How can a small protein grip a helical surface where oily side chains lie among charged ones? This site, on a GAF domain-containing protein from Variovorax, mixes methionines and leucines with arginines, a lysine and acidic residues. The binder is a 72-residue minibinder that faces it with two helices. All structures and outcomes here are computed, not measured.

Target sequence: MRSFAIVTPDADDGRVDRAVRDVLRLVREHLGMDLAFVSCVQGGRRLFRNVDPPHGLEIVAEGASDPEEDSFCRQVLDGRLPELVRDVGTHPGRDTLPVTPFRIGAHMSTPIQLQDGTVYGTLCCFSFAANEGLADRDLKRLQMAAQMTARLIDQARRNGKDVSQVR

Starting binder: DDDLIDENGELLDAVFAELKAAIRKVLADWTAEEGLSEDEVDELVEFIASYIRKNYRRVRGIYRFLMALAAQ

In silico complex, binder last:
């Protein structure tokens, strides 16, 4: 029923948003991370569409935004930051990352690429502490979650298009 | 809903098997593009299917969505 991802889906985007939050919860719980979220770019800002746990530990709120320029997400999308960083605090390129009012130790982020080739945004998770135990297998699980999220978003876009055409 | 789960709220064996097949179908293009082995695909499918099985009441939206996508 609505734009994507904007996708603000139909008048009640609860089914899609709830399913995406459930994917985020799966990721956060199994990877032992503190926070997971989906973000996208809107108007030069990084918009936080879906966040787990709810209320974002009071640091990342659904519907909030921050500057997208040189954000962690932008740097991953641009290939300047690896998708898996076990300790941001010791990462060689850390001085190019934005200063945050909270500590970020382990960070994983991967593009959400839709079927039409559009990069909607990123699926991200991080922990306050470093996590030297994160392995490529964990990144693959995040990438799978991003694929599922992309399919949810694609379906929402198709449903919104169908409803719009009827009315 | 109740016909999908047992007394503990977990998906029945037959439903769980169907869910695994659905997940494999939904992710097939991506797993092929990534060059994943059958063992790697099995591990990923088991990973998410087991979570959904144990947490069905909390995450039934993912279940419904995956089954609908697989039916397309």
């Amino acid at each position: 029923m609505r734009s994507f991802a904007i996708v603000t889906p139909d008048a009640d985007d609860g089914r899609v948003d709830r399913a995406v939050r459930d994917v985020l919860r799966l990721v956060r719980e199994h990877l032992g991370m503190d926070l997971a979220f989906v973000s996208c770019v809107q108007g030069g800002r990084r918009l936080f569409r879906n966040v787990d746990p709810p209320h974002g530990l009071e640091i990342v709120a659904e519907g909030a935004s921050d500057p997208e320029e040189d954000s962690f997400c932008r740097q991953v999308l641009d290939g300047r930051l690896p998708e898996l960083v076990r300790d941001v605090g010791t990462h060689p390129g850390r001085d190019t990352l934005p200063v945050t009012p909270f500590r970020i130790g382990a960070h994983m982020s991967t593009p959400i690429q839709l079927q039409d080739g559009t990069v909607y945004g990123t699926l991200c998770c991080f922990s306050f502490a470093a996590n030297e135990g994160l392995a490529d297998r964990d990144l693959k699980r995040l990438q799978m979650a991003a694929q599922m999220t992309a399919r949810l978003i694609d379906q929402a876009r198709r449903n919104g298009k169908d409803v719009s055409q009827v009315r | 809903d109740d016909d999908l789960i047992d007394e503990n709220g977990e998906l029945l064996d037959a439903v769980f098997a169907e869910l695994k097949a659905a997940i494999r179908k939904v992710l097939a293009d991506w797993t092929a593009e990534e060059g994943l082995s059958e063992d790697e695909v099995d591990e990923l499918v088991e990973f998410i299917a087991s979570y959904i099985r144990k947490n069905y009441r909390r995450v039934r939206g993912i279940y419904r969505f995956l089954m609908a996508l697989a039916a397309q």

Each mutant is made from and compared with the template, the best design so far. Replacements are always in the binder, and the residues they contact belong to the target.

## Mutant 1

Leu66, in the second helix, rests against target Met148. What does Leu66 to Lys do to affinity?

Prediction: It lowers it sharply. The lysine finds no steady partner and the binder shifts, probably because a charge is poorly accommodated beside methionine.

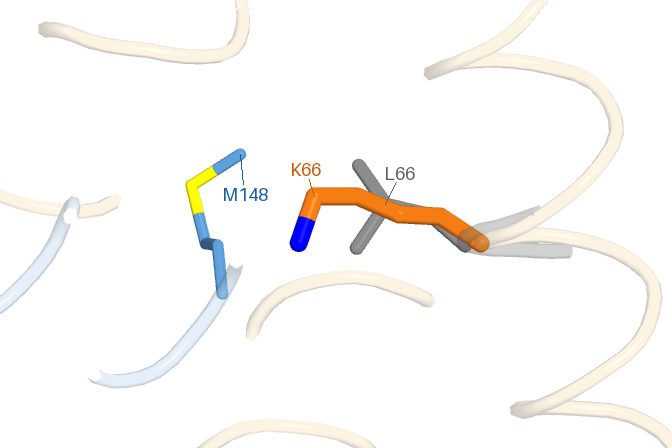
Leu66 to Lys near Met148, with the old side chain gray, the new one orange and target residues blue. Only one of the repeated predictions is pictured each time, with dashes for its possible hydrogen bonds; the discussion ignores those that don't recur across predictions.

## Mutant 2

In the second helix, Glu43 pairs with target Arg141, while Arg58 pairs with Glu29 close to the like-charged Arg25. Are Glu43 to Gly and Arg58 to Trp worth adopting together?

Prediction: No, binding declines. Gly43 has no lasting contact, and Trp58 only grazes Asp22 and Arg25. Losing either salt bridge could contribute.

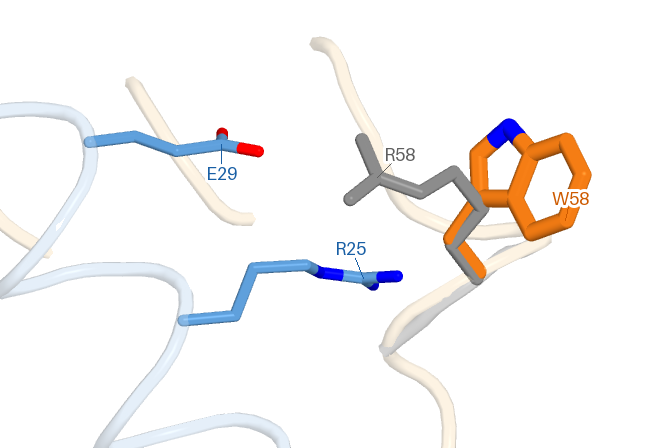
Arg58 to Trp beside target Arg25 and Glu29.

## Mutant 3

Leu27, in the first helix, touches target Met144. Does Leu27 to Asn leave binding unchanged?

Prediction: No, it falls steeply, and the binder cannot be placed reliably. A strongly polar amide may be a poor neighbor for methionine.

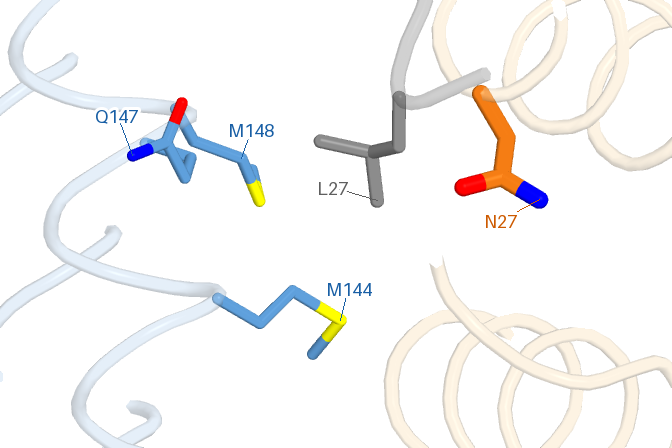
Leu27 to Asn, overlaid on the template's pose, with target Met144, Gln147 and Met148.

## Mutant 4

Val26, in the first helix, meets target Arg151 through packing and a backbone hydrogen bond. How does Val26 to Tyr affect affinity?

Prediction: It lowers it greatly. Yet the tyrosine touches Met148 and Arg151 and hydrogen-bonds to the backbone of Gln147 and Met148, while binder Glu43 gains a salt bridge to Arg137. These contacts do not explain the loss.

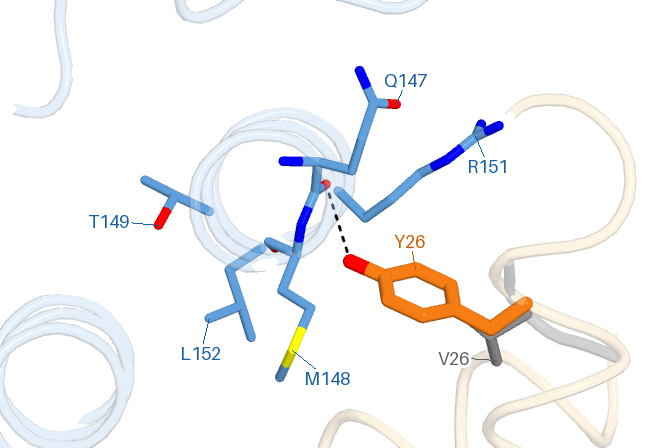
Val26 to Tyr among target Gln147, Met148 and Arg151.

## Mutant 5

Arg58 pairs with target Glu29 near Arg25, and Phe65, further along the second helix, lies against Arg151, Leu152 and Gln155. Would Arg58 to Asn with Phe65 to Gln be worth keeping?

Prediction: Not especially; binding barely changes, so the template stays. Asn58 brushes Asp22 and Arg25, Gln65 meets Ala19 and Leu152, and binder Leu69 reaches Gln155. Relief of charge repulsion may offset the lost salt bridge.

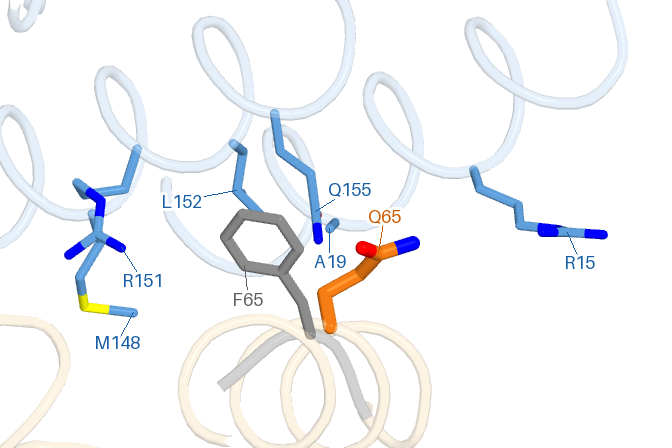
Phe65 to Gln with target Ala19, Arg151, Leu152 and Gln155.

## Mutant 6

Trp30, in the first helix, spans target Lys140, Gln143, Met144 and Gln147. Is binding the same after Trp30 to His?

Prediction: No, it drops sharply. Histidine retains only Met144 and Gln147, and binder Glu34 loses its salt bridge, though contacts form elsewhere. The smaller ring probably covers this patch too poorly.

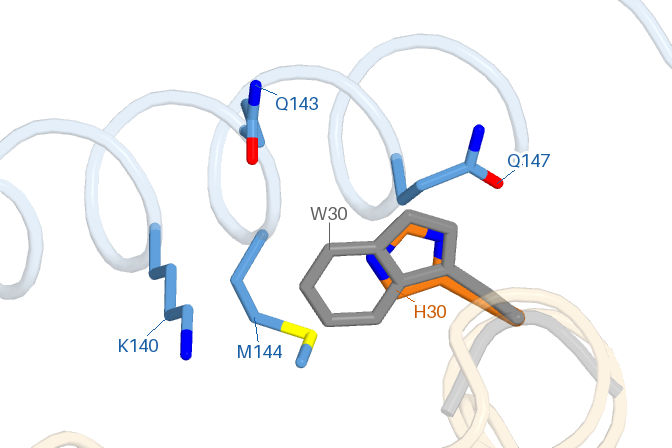
Trp30 to His against target Lys140, Gln143, Met144 and Gln147.

## Mutant 7

The template still has Trp30 across that patch. What does Trp30 to Gln do to affinity?

Prediction: It reduces it severely, leaving the binding arrangement uncertain. Together with histidine, this suggests that tryptophan's broad ring serves as an anchor.

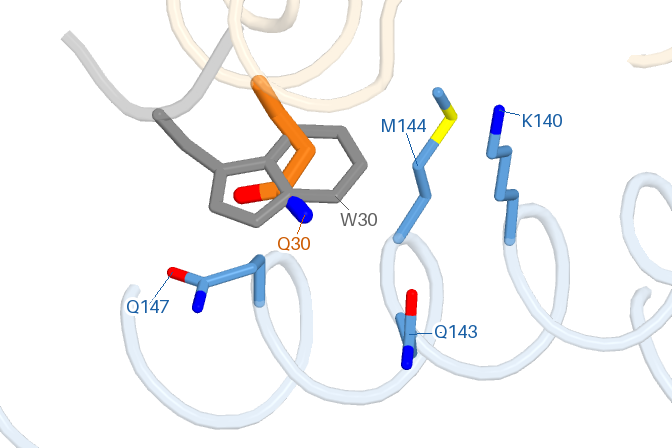
Trp30 to Gln with target Lys140, Gln143, Met144 and Gln147.

## Mutant 8

Leu69, late in the second helix, leans on target Arg151. Is Leu69 to Lys worth adopting?

Prediction: No, binding weakens. Lysine gives up that packing and sits near Arg158, where like charges probably repel.

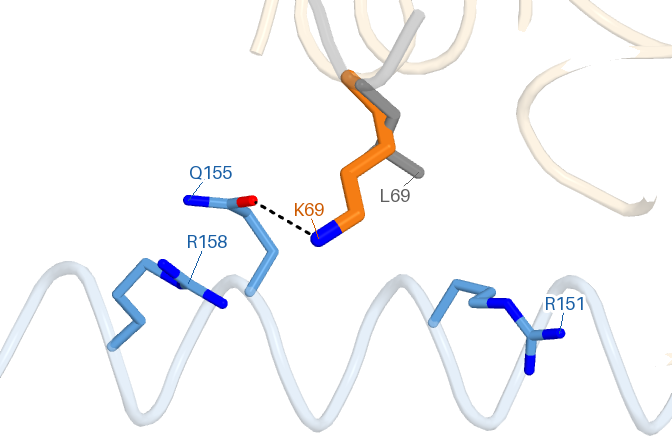
Leu69 to Lys near target Arg151, Gln155 and Arg158.

## Mutant 9

Ile62, in the second helix, contacts target Asp22 and Val23. Does Ile62 to Leu leave binding unchanged?

Prediction: No, binding goes up, and this becomes the template. Leucine keeps both contacts and adds Met148, while binder Phe65 gains Arg15 and Ala19, and Leu69 gains Gln155. Moving the side chain's branch outward may seat the helix better.

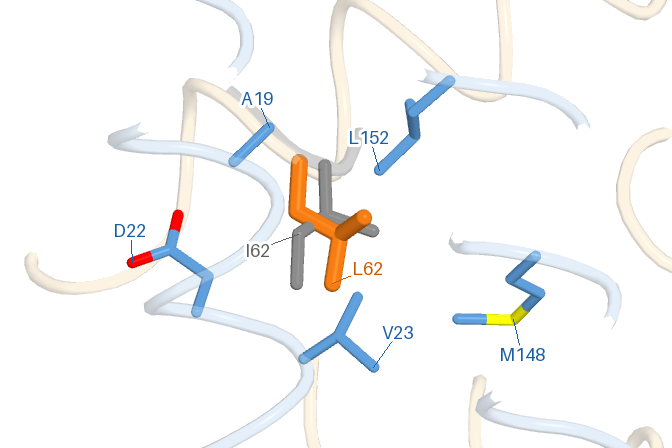
Ile62 to Leu among target Asp22, Val23 and Met148.

## Mutant 10

Ile48, in the second helix, nestles against target Leu26, Met144 and Met148. How does Ile48 to Val affect affinity?

Prediction: It raises it, and Val48 joins the template. Valine keeps both methionines but loses Leu26, and binder Leu62 loses Met148. The contacts alone do not account for the gain, though a smaller nonpolar group may fit more easily.

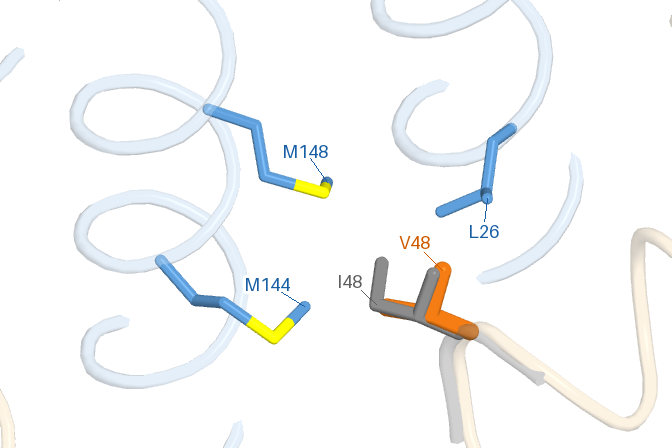
Ile48 to Val beside target Leu26, Met144 and Met148.

## Mutant 11

Gln72, at the binder's tail, hydrogen-bonds to target Gln155 and Arg158. Would Gln72 to Glu be worth keeping?

Prediction: Not particularly; binding is about the same, and Gln72 stays. Glutamate keeps the Gln155 bond and forms a salt bridge with Arg158, perhaps worth little at a mobile chain end.

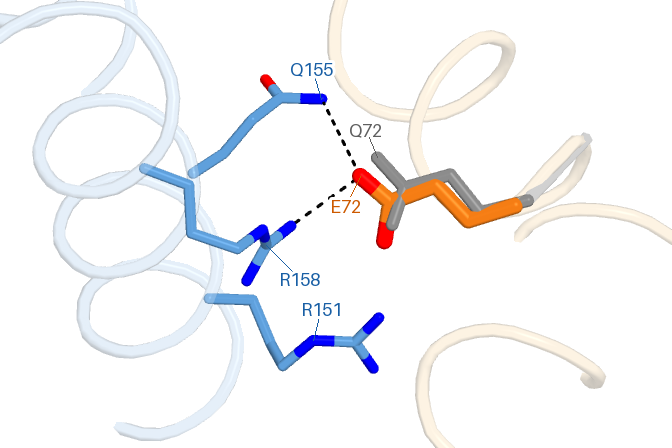
Gln72 to Glu near target Gln155 and Arg158.

## Mutant 12

Leu27 touches target Met144, and Leu36, in the loop between the helices, touches Lys140. Is binding unaffected by Leu27 to Tyr with Leu36 to Ala?

Prediction: No, it falls greatly. Tyr27 only skims Gln147 and Arg151, Ala36 has no stable contact, and the binder shifts, taking Trp30 off Lys140, Gln143 and Met144. Added bulk, lost loop packing or both could be responsible.

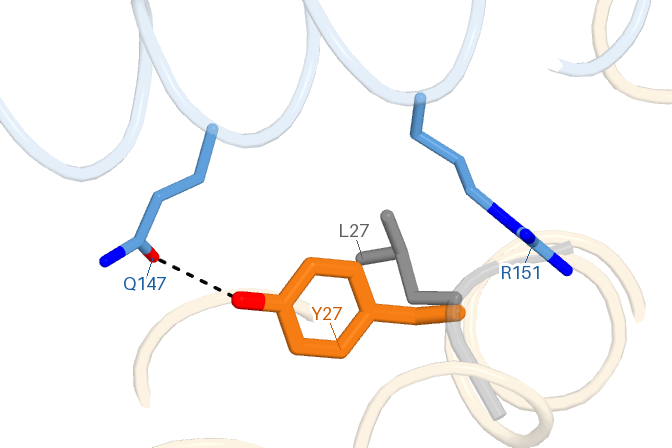
Leu27 to Tyr near target Gln147 and Arg151, with the old binder overlaid on the new pose.

## Mutant 13

Phe47, in the second helix, lies among target Leu26, His30, Arg141 and Met144, while Leu66 now just brushes Met148. What do Phe47 to Gln and Leu66 to Phe do to affinity?

Prediction: They lower it sharply. Gln47 keeps His30 and Arg141, hydrogen-bonding to the latter, but loses Leu26 and Met144. Phe66 presses on Met148, and binder Leu44 loses Arg141. The missing ring at 47 is a plausible cause, but neither replacement is tested alone.

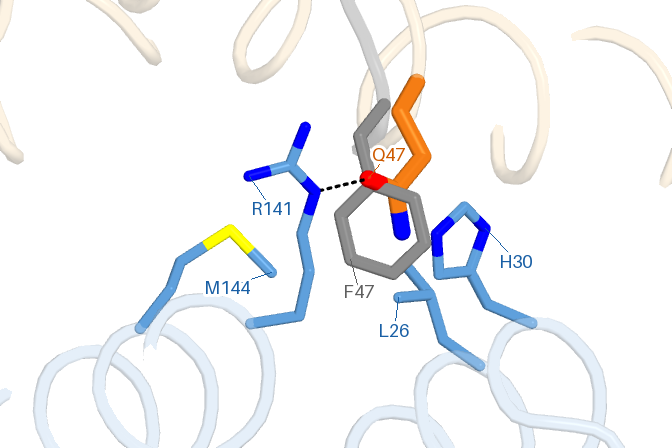
Phe47 to Gln among target Leu26, His30, Arg141 and Met144.

## Mutant 14

Glu43 pairs with target Arg141, and Gln72 bonds to Gln155 and Arg158. Are Glu43 to Asp and Gln72 to His worth adopting?

Prediction: Not especially; binding hardly moves, and neither is kept. Asp43 bridges to both Arg137 and Arg141, while His72 has no regular partner. The effects may cancel, or both may be small.

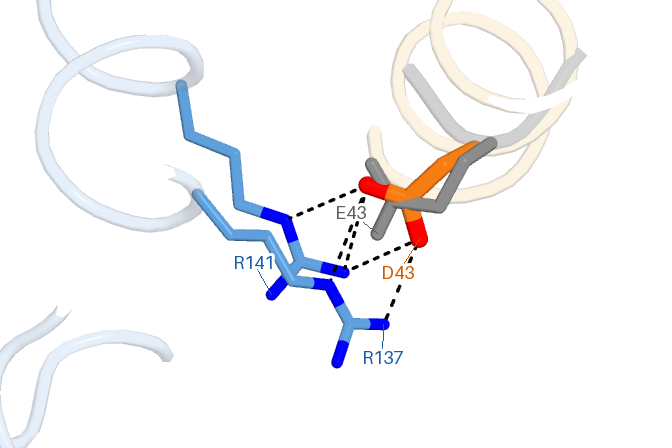
Glu43 to Asp beside target Arg137 and Arg141.

## Mutant 15

Glu34, late in the first helix, forms a salt bridge with target Lys140. Does Glu34 to Asp leave binding unchanged?

Prediction: No, it goes down. The bridge survives, so the cause is unclear, although aspartate's shorter reach or lower helix preference might matter.

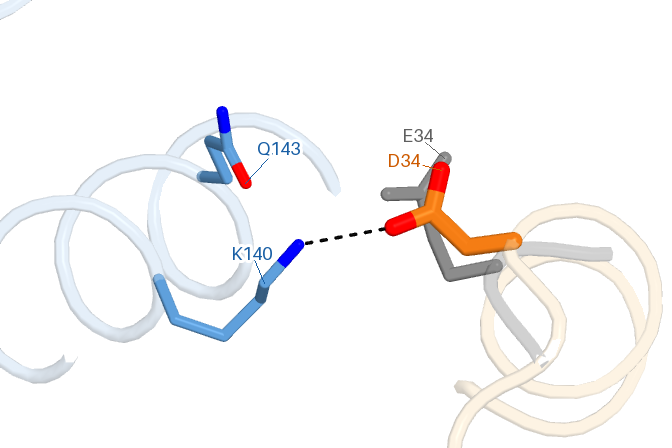
Glu34 to Asp near target Lys140 and Gln143.

## Mutant 16

Leu62 rests on target Asp22 and Val23. How does Leu62 to Gln affect affinity?

Prediction: It lowers it greatly. Glutamine leaves both partners and touches Met148 instead. Since isoleucine and leucine both fare better, the position appears to need a nonpolar side chain.

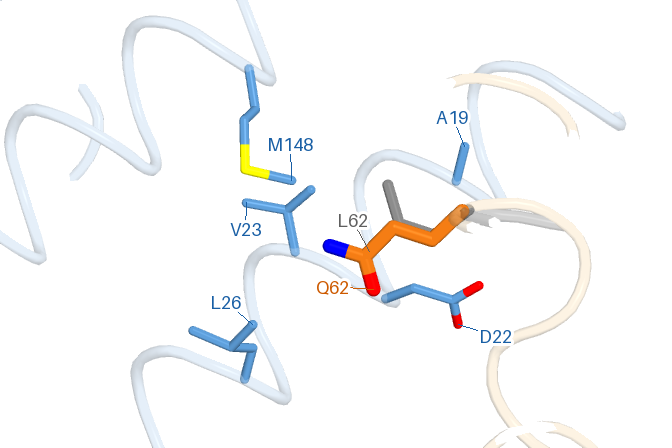
Leu62 to Gln among target Asp22, Val23 and Met148.

## Mutant 17

In the first helix, Leu27 touches target Met144, while Glu33 has no consistent partner. Would Leu27 to Thr with Glu33 to Arg be worth keeping?

Prediction: Yes, binding improves, and both enter the template. Thr27 still touches Met144, and Arg33 remains unpaired. Binder Phe47 and Val48 leave Met144, but Phe47 gains Leu31 and a backbone hydrogen bond with His30, and Tyr51 settles against Glu29. Compact, methyl-bearing threonine may suit position 27 better than asparagine or tyrosine, though its effect cannot be separated from that of Arg33.

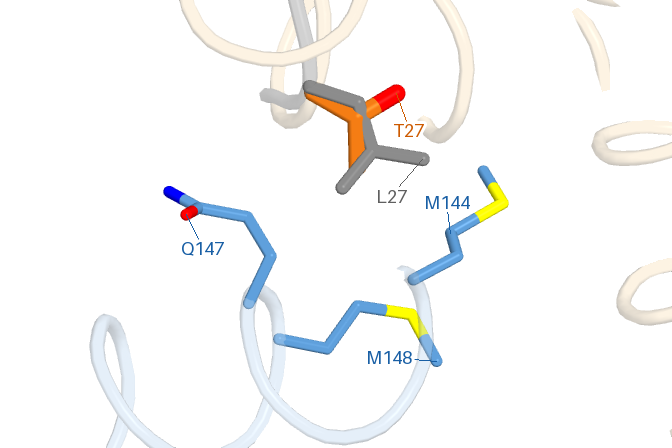
Leu27 to Thr with target Met144, Gln147 and Met148.

## Mutant 18

Val59, in the second helix, sits against target Asp22. Is binding the same after Val59 to Lys?

Prediction: No, it declines. Lysine adds a salt bridge to Asp22 and binder Val48 regains Met144, but Phe47 and Tyr51 lose their newly made contacts. That rearrangement may cost more than the charge pair supplies.

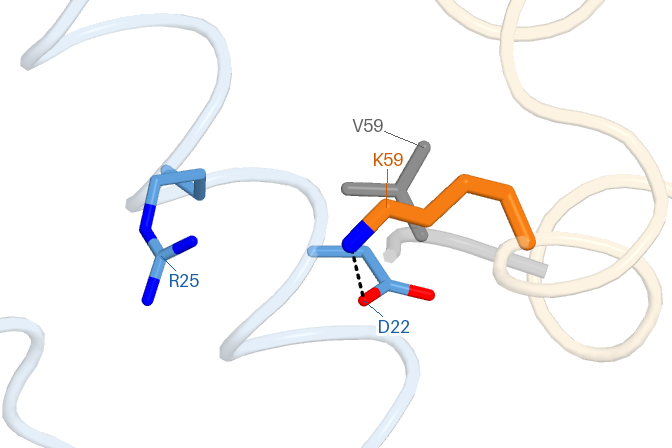
Val59 to Lys beside target Asp22 and Arg25.

## What the target asks of a binder

The best design is mutant 17, which carries Leu27 to Thr, Glu33 to Arg, Ile48 to Val and Ile62 to Leu. Its interface is modelled confidently, and it is predicted to bind far better than the starting binder.

Its sequence: DDDLIDENGELLDAVFAELKAAIRKVTADWTAREGLSEDEVDELVEFVASYIRKNYRRVRGLYRFLMALAAQ

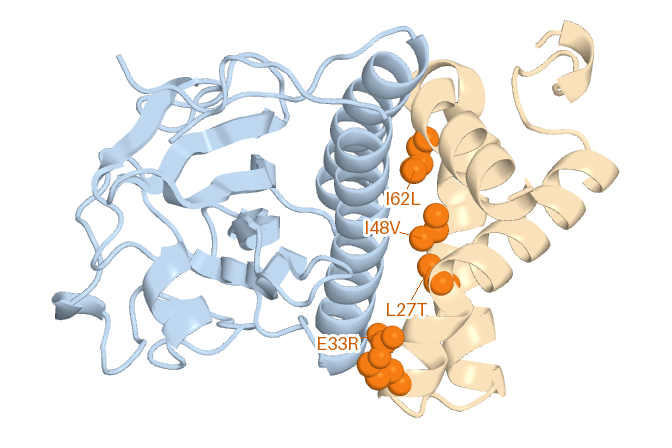
The whole final complex, with the target pale blue, the binder pale orange and side chains that differ from the start as orange spheres.

The predictions favor closely fitted, largely nonpolar cover for target Val23, Leu26, Met144 and Met148. On the binder, that means broad Trp30, compact Val48, leucines at 62 and 66, and probably aromatic Phe47 nearby. Val26 and Leu69 suit the surface of target Arg151, and Thr27 is favored in combination with Arg33. Around this core, the models prefer glutamate at 34 facing target Lys140 and appear to accept either acid at 43, while position 72 is tolerant.

They disfavor lysine at 59, 66 or 69, amides at 27, 30 or 62, a smaller ring at 30 and bulky tyrosine at 26. An added salt bridge or hydrogen bond does not by itself promise better predicted binding here, where the shape of the packing side chains seems to count for more.